The target is a bacterial two-component system response regulator.

Target sequence: MKKILIIDDDEDIISLIKIILENESYSVIGASSGEEGIKTAIKQKPELILLDIMMPIMDGWEILKMLRTEESTRKIPVAMLTCKTDVKDKLTGLQEGAIDYITKPFSPEELIERVDKIFKILHI

Starting binder: RDRARRRLIILAVLGELLAAAQANPAEGERPLELARAVLRVLRSRTEREPDPAERAEQLREVDEYERAIEERGPDRLRPLREHGRRAYRRAQQ

Predicted structure:
Amino acid sequence: MKKILIIDDDEDIISLIKIILENESYSVIGASSGEEGIKTAIKQKPELILLDIMMPIMDGWEILKMLRTEESTRKIPVAMLTCKTDVKDKLTGLQEGAIDYITKPFSPEELIERVDKIFKILHI
Amino acid sequence: RDRARRRLIILAVLGELLAAAQANPAEGERPLELARAVLRVLRSRTEREPDPAERAEQLREVDEYERAIEERGPDRLRPLREHGRRAYRRAQQ
Repeated sequence: MKKILIIDDDEDIISLIKIILENESYSVIGASSGEEGIKTAIKQKPELILLDIMMPIMDGWEILKMLRTEESTRKIPVAMLTCKTDVKDKLTGLQEGAIDYITKPFSPEELIERVDKIFKILHI
Repeated sequence: RDRARRRLIILAVLGELLAAAQANPAEGERPLELARAVLRVLRSRTEREPDPAERAEQLREVDEYERAIEERGPDRLRPLREHGRRAYRRAQQ
């Protein structure tokens, strides 16, 4: 069972993503802050991280950089979640090593397809 | 501030699940089961809304979704699917 970490400061958005992805036989762990997310990534070593860019206290780009500096998490694929489709933000995510850029709102089918595609492409 | 947008995201997902339940009756129970789970999340969130006027309006909305799912009538689901599509569009702004 593939393990996914969702980092989002909104507990209800975490619950929503769990409902969608656990129905597809993924194991989903939530973290409601960047600090909790980084600690959970180190401890649980998920195969994928879904990372909200716009958390009010900690910039999602800073969290991505921190994940990339830590040896145990630097290779974990990270997909960014964002309400903005600005090309500049997408280029920043790719330059910082994000594997995908998923816009909110997303349909359940879109989220599932994006996650399935990431695992398929990475052969994990 | 982002609370309103995140509610629209939840509503959009709920609308898509209701649309899936109507479009494929043979698999309609699974999208409805997911819709009920999402609706429980939405109700819990709405009960925590601090503004009493906003909370009351939002609870009427949640009650309407719950009633439509229980009655499983296409006439009751169509307006909620359309409401979810509007929420989806607004959340993209």

All structures and effects on binding described here are computed by a predictive model, not measured in a laboratory.

What does E29L+R30P do, given that binder Arg30 rests against target Asn23 and binder Glu29 has no lasting contact?

Prediction: The modelled interface deteriorates sharply, so the starting binder remains the parent sequence. Neither new residue holds the target, and the binder shifts position. Proline probably disturbs helix 2 as well as removing the Asn23 contact.

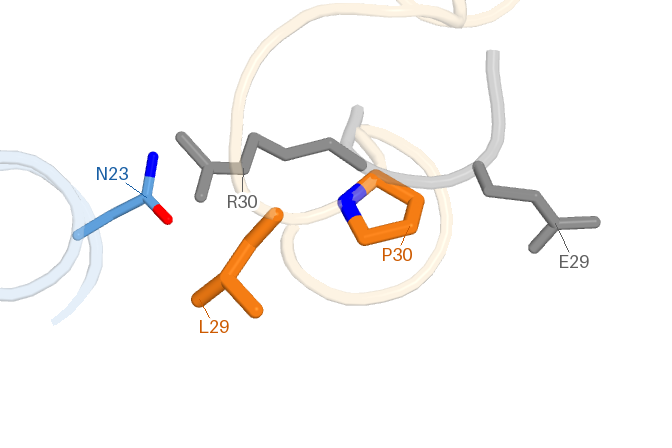
R30P and E29L appear with target Asn23, with old side chains gray, new ones orange and target residues blue. Only one of the repeated predictions is pictured each time, with dashes for its possible hydrogen bonds; only those that persist from model to model count as bonds in the text.

Binder Ala12 grazes target Pro105, while binder Arg48 forms a salt bridge with target Asp12. How does A12D+R48I fare?

Prediction: The design is far less likely to bind, by the model, and is dropped. It cannot be placed reliably on the target. Losing a salt bridge and adding negative charge against an acidic surface are both plausible causes.

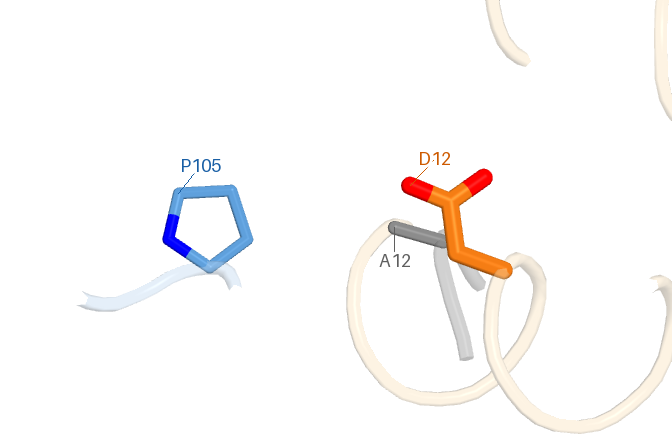
A12D is shown beside target Pro105.

What follows from D2Q+R5Y+R48E, where the old residues respectively brush target Met54, lean on Cys83 and pair with Asp12?

Prediction: The predicted effect is strongly negative, and the parent sequence stands. Again no reliable placement emerges. Binder Glu48 may repel target Asp12, though its effect is not isolated.

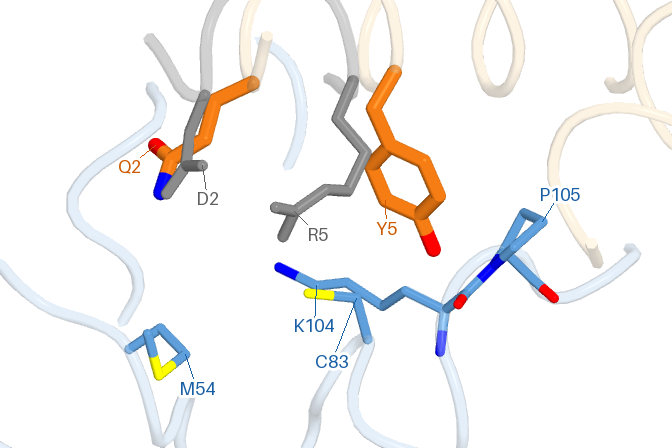
R5Y and D2Q are shown with target Met54, Cys83, Lys104 and Pro105.

Binder Ile9, in helix 1, nestles among target Ile13, Lys104 and Pro105. What happens with I9V+R48K, which also replaces the partner of target Asp12?

Prediction: This is expected to be a much weaker binder and is discarded. Val9 reaches only target Pro105, Lys48 holds no salt bridge, and binder Arg30 stops resting on target Asn23. Both edits preserve chemical character but shorten the side chain, suggesting that reach matters.

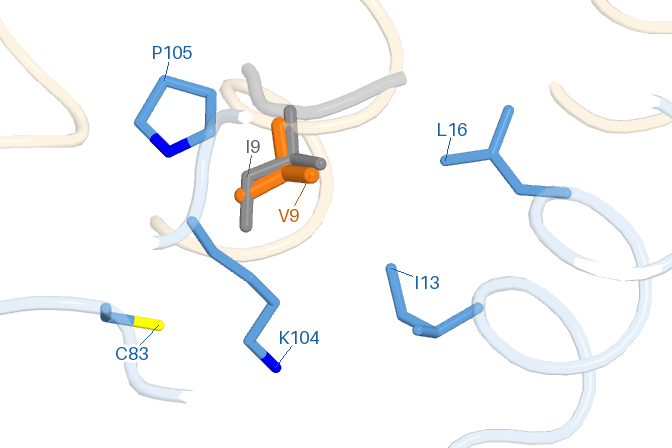
I9V is shown among target Ile13, Leu16, Lys104 and Pro105.

Binder Arg6 forms salt bridges with target Asp8, Asp9, Asp10 and Asp52, touches Ile13 and lies near the positive Lys104. Binder Arg1 has no stable contact. What is the effect of R1H+R6T?

Prediction: The modelled interface improves, and this design becomes the parent sequence. Thr6 hydrogen-bonds to target Asp10 and still touches Ile13. His1 stays free, and binder Arg30 loses its packing against target Asn23. Relief of repulsion from Lys104, and a lower cost of stripping water from charged groups, may outweigh the lost salt bridges.

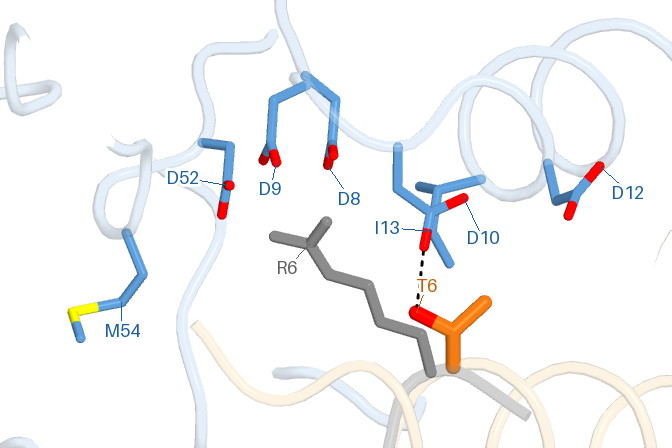
R6T is shown with target Asp8, Asp9, Asp10, Ile13 and Asp52.

In binder helix 4, Gln92 lies against target Pro105 and His83 makes no steady contact. What does H83R+Q92A bring?

Prediction: The pair is predicted to be helpful and is carried forward. Ala92 keeps the Pro105 contact, while Arg83 remains off the interface. The contacts do not explain the gain, although alanine's preference for helices could contribute.

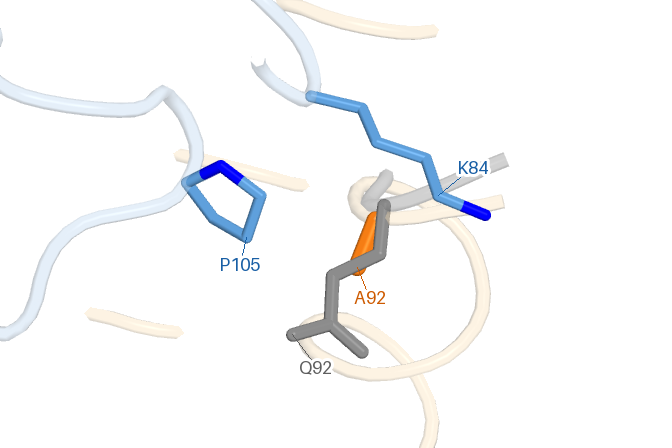
Q92A is shown near target Lys84 and Pro105.

Binder Val13 sits between target Leu16 and Pro108, and binder Tyr88 covers target Pro105 and Phe106. How does V13I+Y88P compare?

Prediction: The modelled interface deteriorates greatly, and neither edit is kept. Ile13 additionally reaches target Ile20, but binder positions 88, 91 and 92 all let go of Pro105. Proline lacks the backbone hydrogen a helix needs, so distortion of helix 4 is the likelier cause.

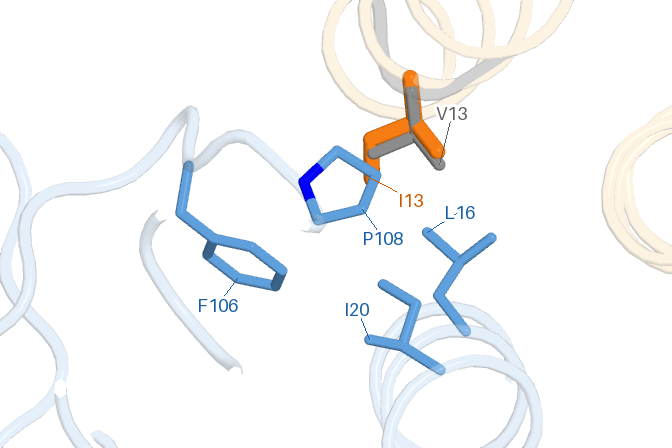
V13I is shown with target Leu16, Ile20, Phe106 and Pro108.

What about V13Y+A91E, which changes the same valine and a binder alanine resting on target Pro105?

Prediction: The combination is predicted to be very harmful and is set aside. Tyr13 adds target Ile20, but Glu91 leaves Pro105, and helix 1 contacts rearrange, with binder Ile9 losing target Ile13. The ring may crowd helix 1, and glutamate may suit the nonpolar proline poorly.

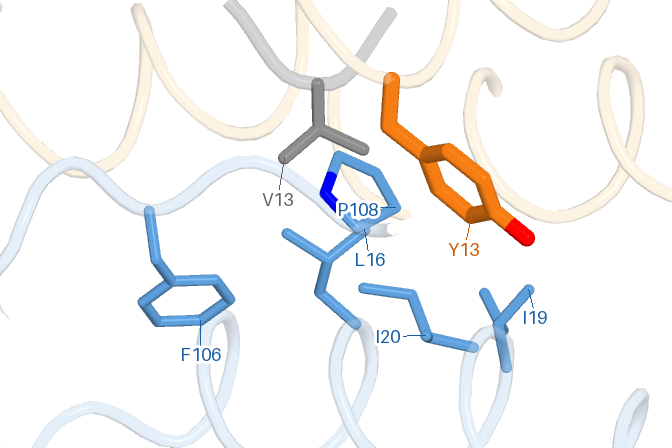
V13Y is shown amid target Leu16, Ile19, Ile20 and Pro108.

How does V13P+A92Q fare, replacing that valine again along with binder Ala92, another neighbour of target Pro105?

Prediction: The design is less likely to bind, by the model, so the parent sequence stays. Pro13 retains the valine's partners, Gln92 moves to target Lys84, and binder Thr6 loses its hydrogen bond to target Asp10. Proline may bend helix 1 enough to displace that threonine.

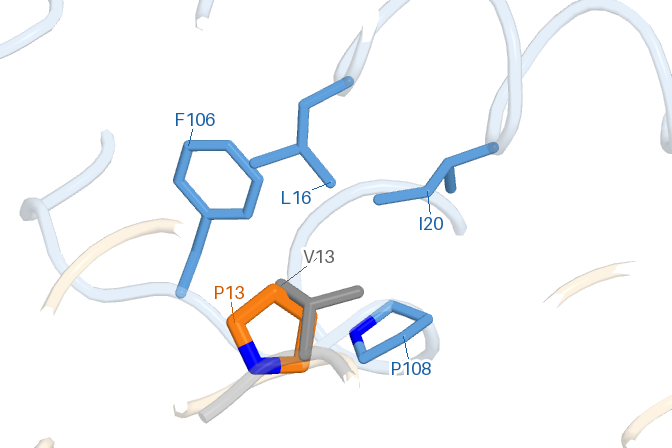
V13P is shown with target Leu16, Ile20, Phe106 and Pro108.

Binder Thr6 and Arg30 hydrogen-bond to target Asp10 and Asn23 respectively, while binder Glu82 has no regular partner. What does T6R+R30P+E82P do?

Prediction: A much weaker binder is expected, and the edits are dropped. Arg6 regains its salt bridges, yet Pro30 loses Asn23 and helix 4 releases target Pro105. Prolines in helices 2 and 4 probably do structural damage that charge pairing cannot offset.

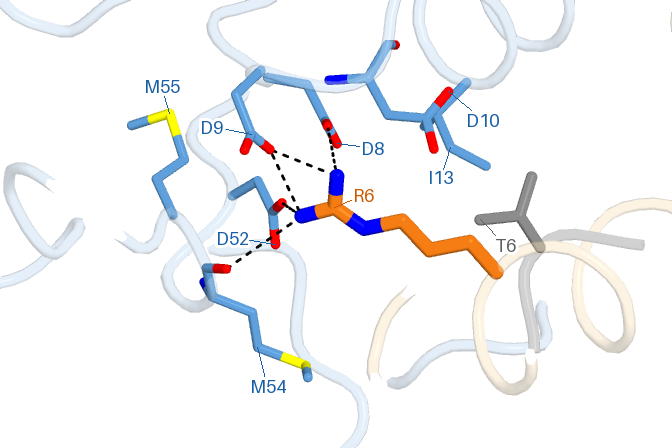
T6R is shown facing target Asp8, Asp9, Asp10 and Asp52.

Binder Ile9 touches target Ile13, Lys104 and Pro105, and binder Ala37 meets target Ile19. What results from I9Y+A37F?

Prediction: The predicted effect is large and negative, leaving the parent sequence in place. Tyr9 loses Lys104, while Phe37 simply keeps Ile19. A flat ring may fit position 9 less well than branched isoleucine does, though either edit could contribute.

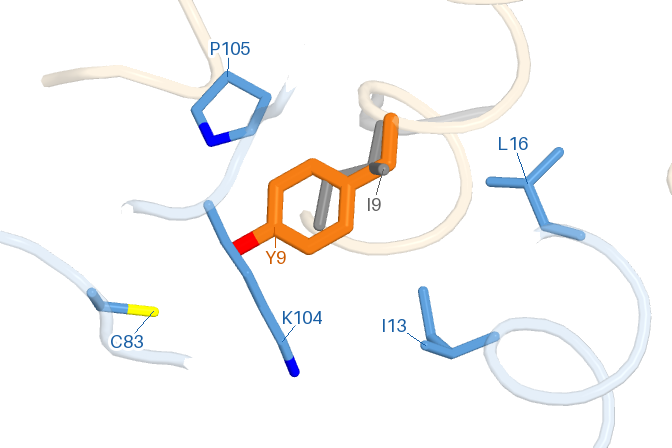
I9Y is shown among target Ile13, Leu16, Lys104 and Pro105.

With binder Arg5 against target Cys83 and binder Ala92 against target Pro105, what comes of R5A+A92V?

Prediction: The modelled interface deteriorates, and the design is not retained. Val92 still touches Pro105, but Ala5 cannot reach Cys83. That lost contact, or valine's weaker preference for helices, may be responsible.

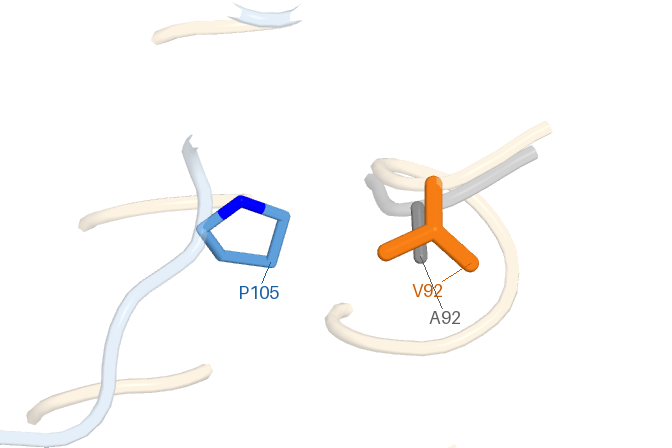
A92V is shown beside target Pro105.

Binder Arg45, in helix 2, forms salt bridges with target Asp10 and Asp12. What happens when R5Y+R45K replaces it and the arginine lying on target Cys83?

Prediction: The edits are predicted to be harmless, without a clear gain, and are not adopted. Tyr5 keeps Cys83 and adds packing and a backbone hydrogen bond with target Lys104, while Lys45 pairs only with Asp12. Gains and losses may cancel, or both positions may be tolerant.

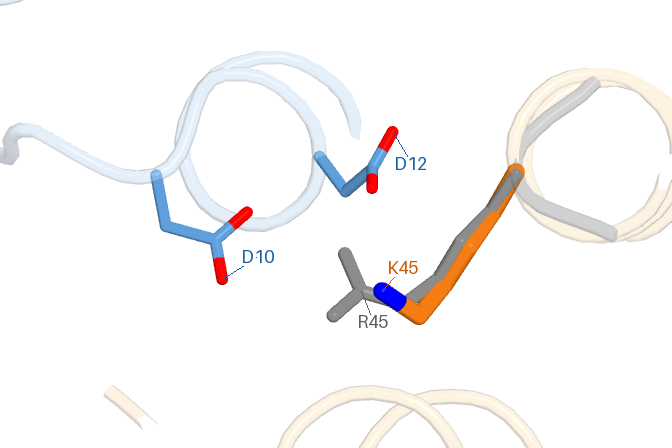
R45K is shown with target Asp10 and Asp12.

What is the effect of R45H+E71S+R81I, which changes the same salt-bridging Arg45 plus two binder residues without steady target contacts?

Prediction: The design is more likely to bind, by the model, and becomes the parent sequence. His45 lies against target Asp12 and hydrogen-bonds to it. Binder Val13 gains target Ile20, and binder Tyr88 gains a hydrogen bond to target Glu110, while binder Thr6 and Glu16 lose target Ile13 and Ser107 respectively. The binder may settle more favorably, but no single edit can be credited.

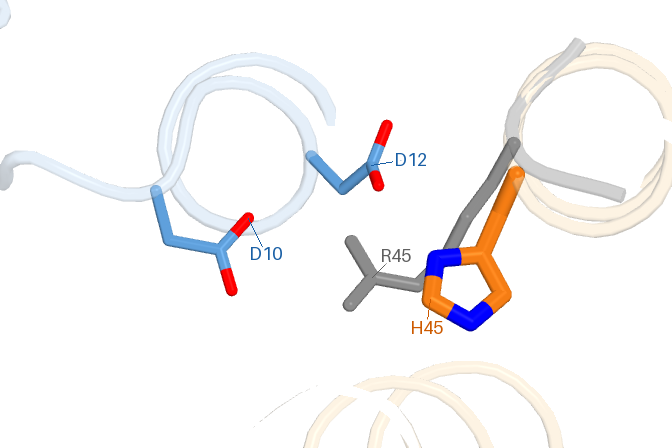
R45H is shown with target Asp10 and Asp12.

Binder Leu34 contacts target Ile19 and Asn23, binder Ala92 contacts target Pro105, and binder Ile69 is off the interface. How does L34K+I69L+A92R compare?

Prediction: Expected binding is about the same, so the parent sequence is retained. Lys34 keeps Ile19 and hydrogen-bonds to the backbone of target Ile20, Arg92 keeps Pro105, and binder Tyr88 loses its bond to target Glu110. The hydrocarbon stems of these charged residues probably stand in for nonpolar side chains.

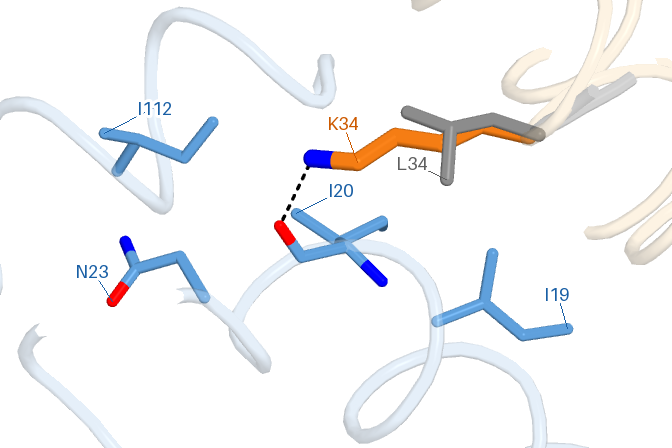
L34K is shown near target Ile19, Ile20 and Asn23.

What follows from T6Y+L17F+R30M, where the old residues respectively hydrogen-bond to target Asp10, rest on Pro108 and hydrogen-bond to Asn23?

Prediction: The set is predicted to be severely harmful and is rejected. Tyr6 presses against target Asp10 and Ile13, Phe17 adds Ile20, and Met30 only skims Asn23. Both hydrogen bonds vanish, as does the one from binder Tyr88, and binder Val13 loses Ile20. Added bulk seems a poor exchange for those interactions.

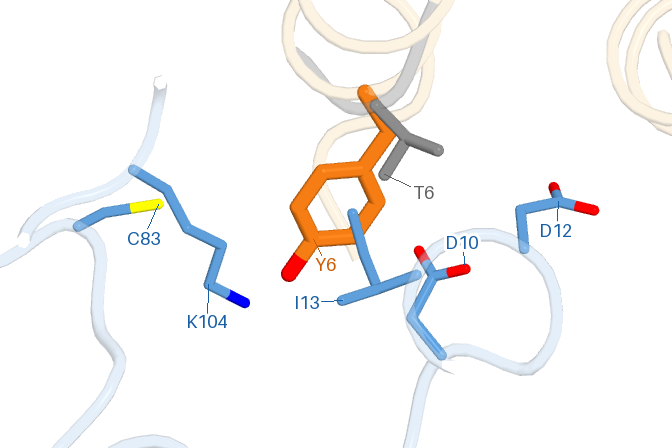
T6Y is shown with target Asp10, Asp12, Ile13 and Lys104.

Binder Tyr88 touches target Pro105 and Phe106 and hydrogen-bonds to Glu110, while binder Ala37 meets target Ile19. What does A37S+Y88W do?

Prediction: The predicted effect is roughly neutral, and the edits are not kept. Ser37 retains Ile19, and Trp88 covers target Pro105, Phe106 and Ser107. Its broader ring may compensate for losing Glu110 and for contacts lost by binder Arg5, Val13 and Ala92.

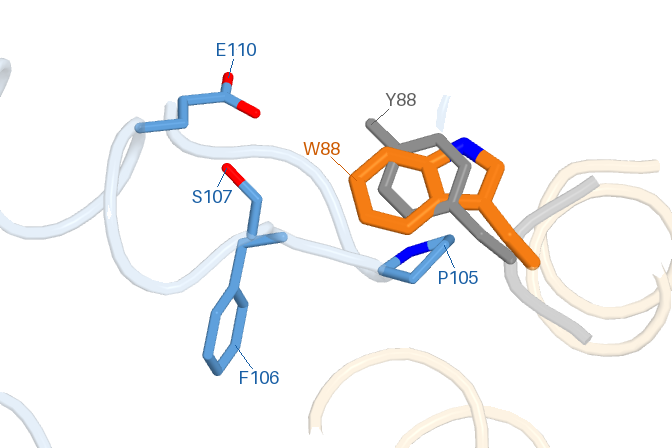
Y88W is shown with target Pro105, Phe106, Ser107 and Glu110.

Starting from those same contacts, how does A37Y+Y88W fare?

Prediction: The design is about as likely to bind, by the model, and the parent sequence stands. Trp88 has the same partners as in the previous design, Tyr37 touches target Ile19, and binder Arg30 gains a salt bridge to target Glu24. Since serine and tyrosine perform alike, position 37 appears tolerant of size.

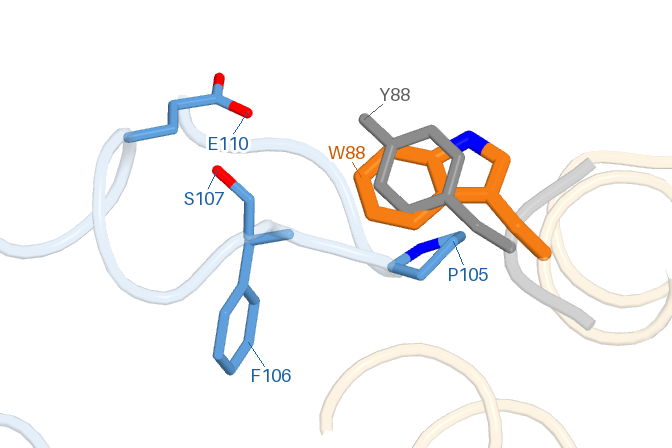
Y88W is shown beside target Pro105, Phe106, Ser107 and Glu110.

What results from A37I+A91K, which replaces the binder alanines touching target Ile19 and Pro105?

Prediction: The modelled interface deteriorates sharply, and both edits are dropped. Each new residue keeps its partner, but binder Ala92 loses Pro105. The contacts explain little of so large a change. Because position 37 accepts tyrosine, crowding by Lys91 is the likelier cause.

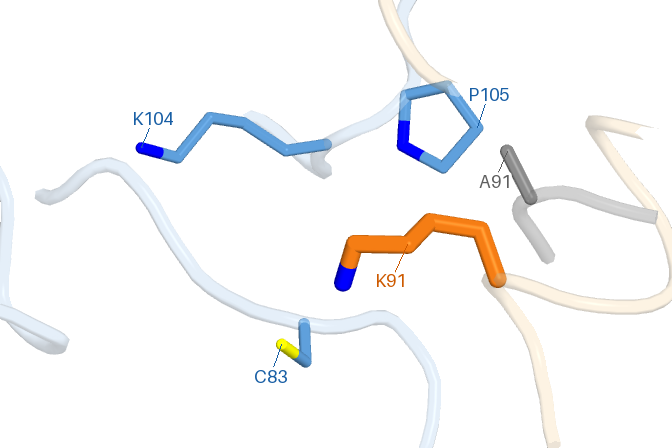
A91K is shown near target Cys83, Lys104 and Pro105.

The best design carries R1H+R6T+R45H+E71S+R81I+H83R+Q92A. It is expected to be a much stronger binder than the starting sequence, and its interface is modelled with confidence.

Final binder: HDRARTRLIILAVLGELLAAAQANPAEGERPLELARAVLRVLRSHTEREPDPAERAEQLREVDEYERAIESRGPDRLRPLIERGRRAYRRAAQ

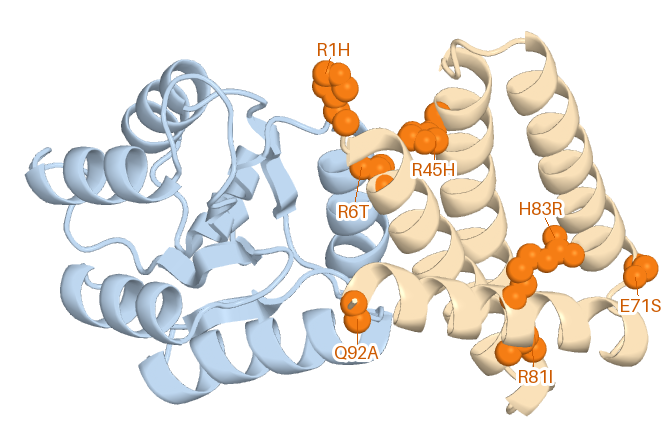
The whole complex shows the target in pale blue, the binder in pale orange and the side chains changed from the start as orange spheres.

The predictions favor a nonpolar centre, with binder Ile9, Ile10, Val13, Leu17, Leu34 and Val38 covering target Ile13, Leu16, Ile19, Ile20, Pro105 and Pro108. Helix 4 adds cover over target Pro105, apparently best with an aromatic residue at 88 and alanine at 91. At the acidic edge, they favor modest hydrogen-bonding side chains, binder Thr6 for target Asp10 and binder His45 for target Asp12. Binder Arg48 supplies a salt bridge to Asp12, and binder Arg30 a hydrogen bond to target Asn23. Binder positions 34, 37 and 92 seem more permissive.

Because every design changes several residues, these preferences are inferences. The predictions disfavor prolines within the helices, replacing Arg48, resizing Ile9, a large side chain at 6 and a long charged one at 91.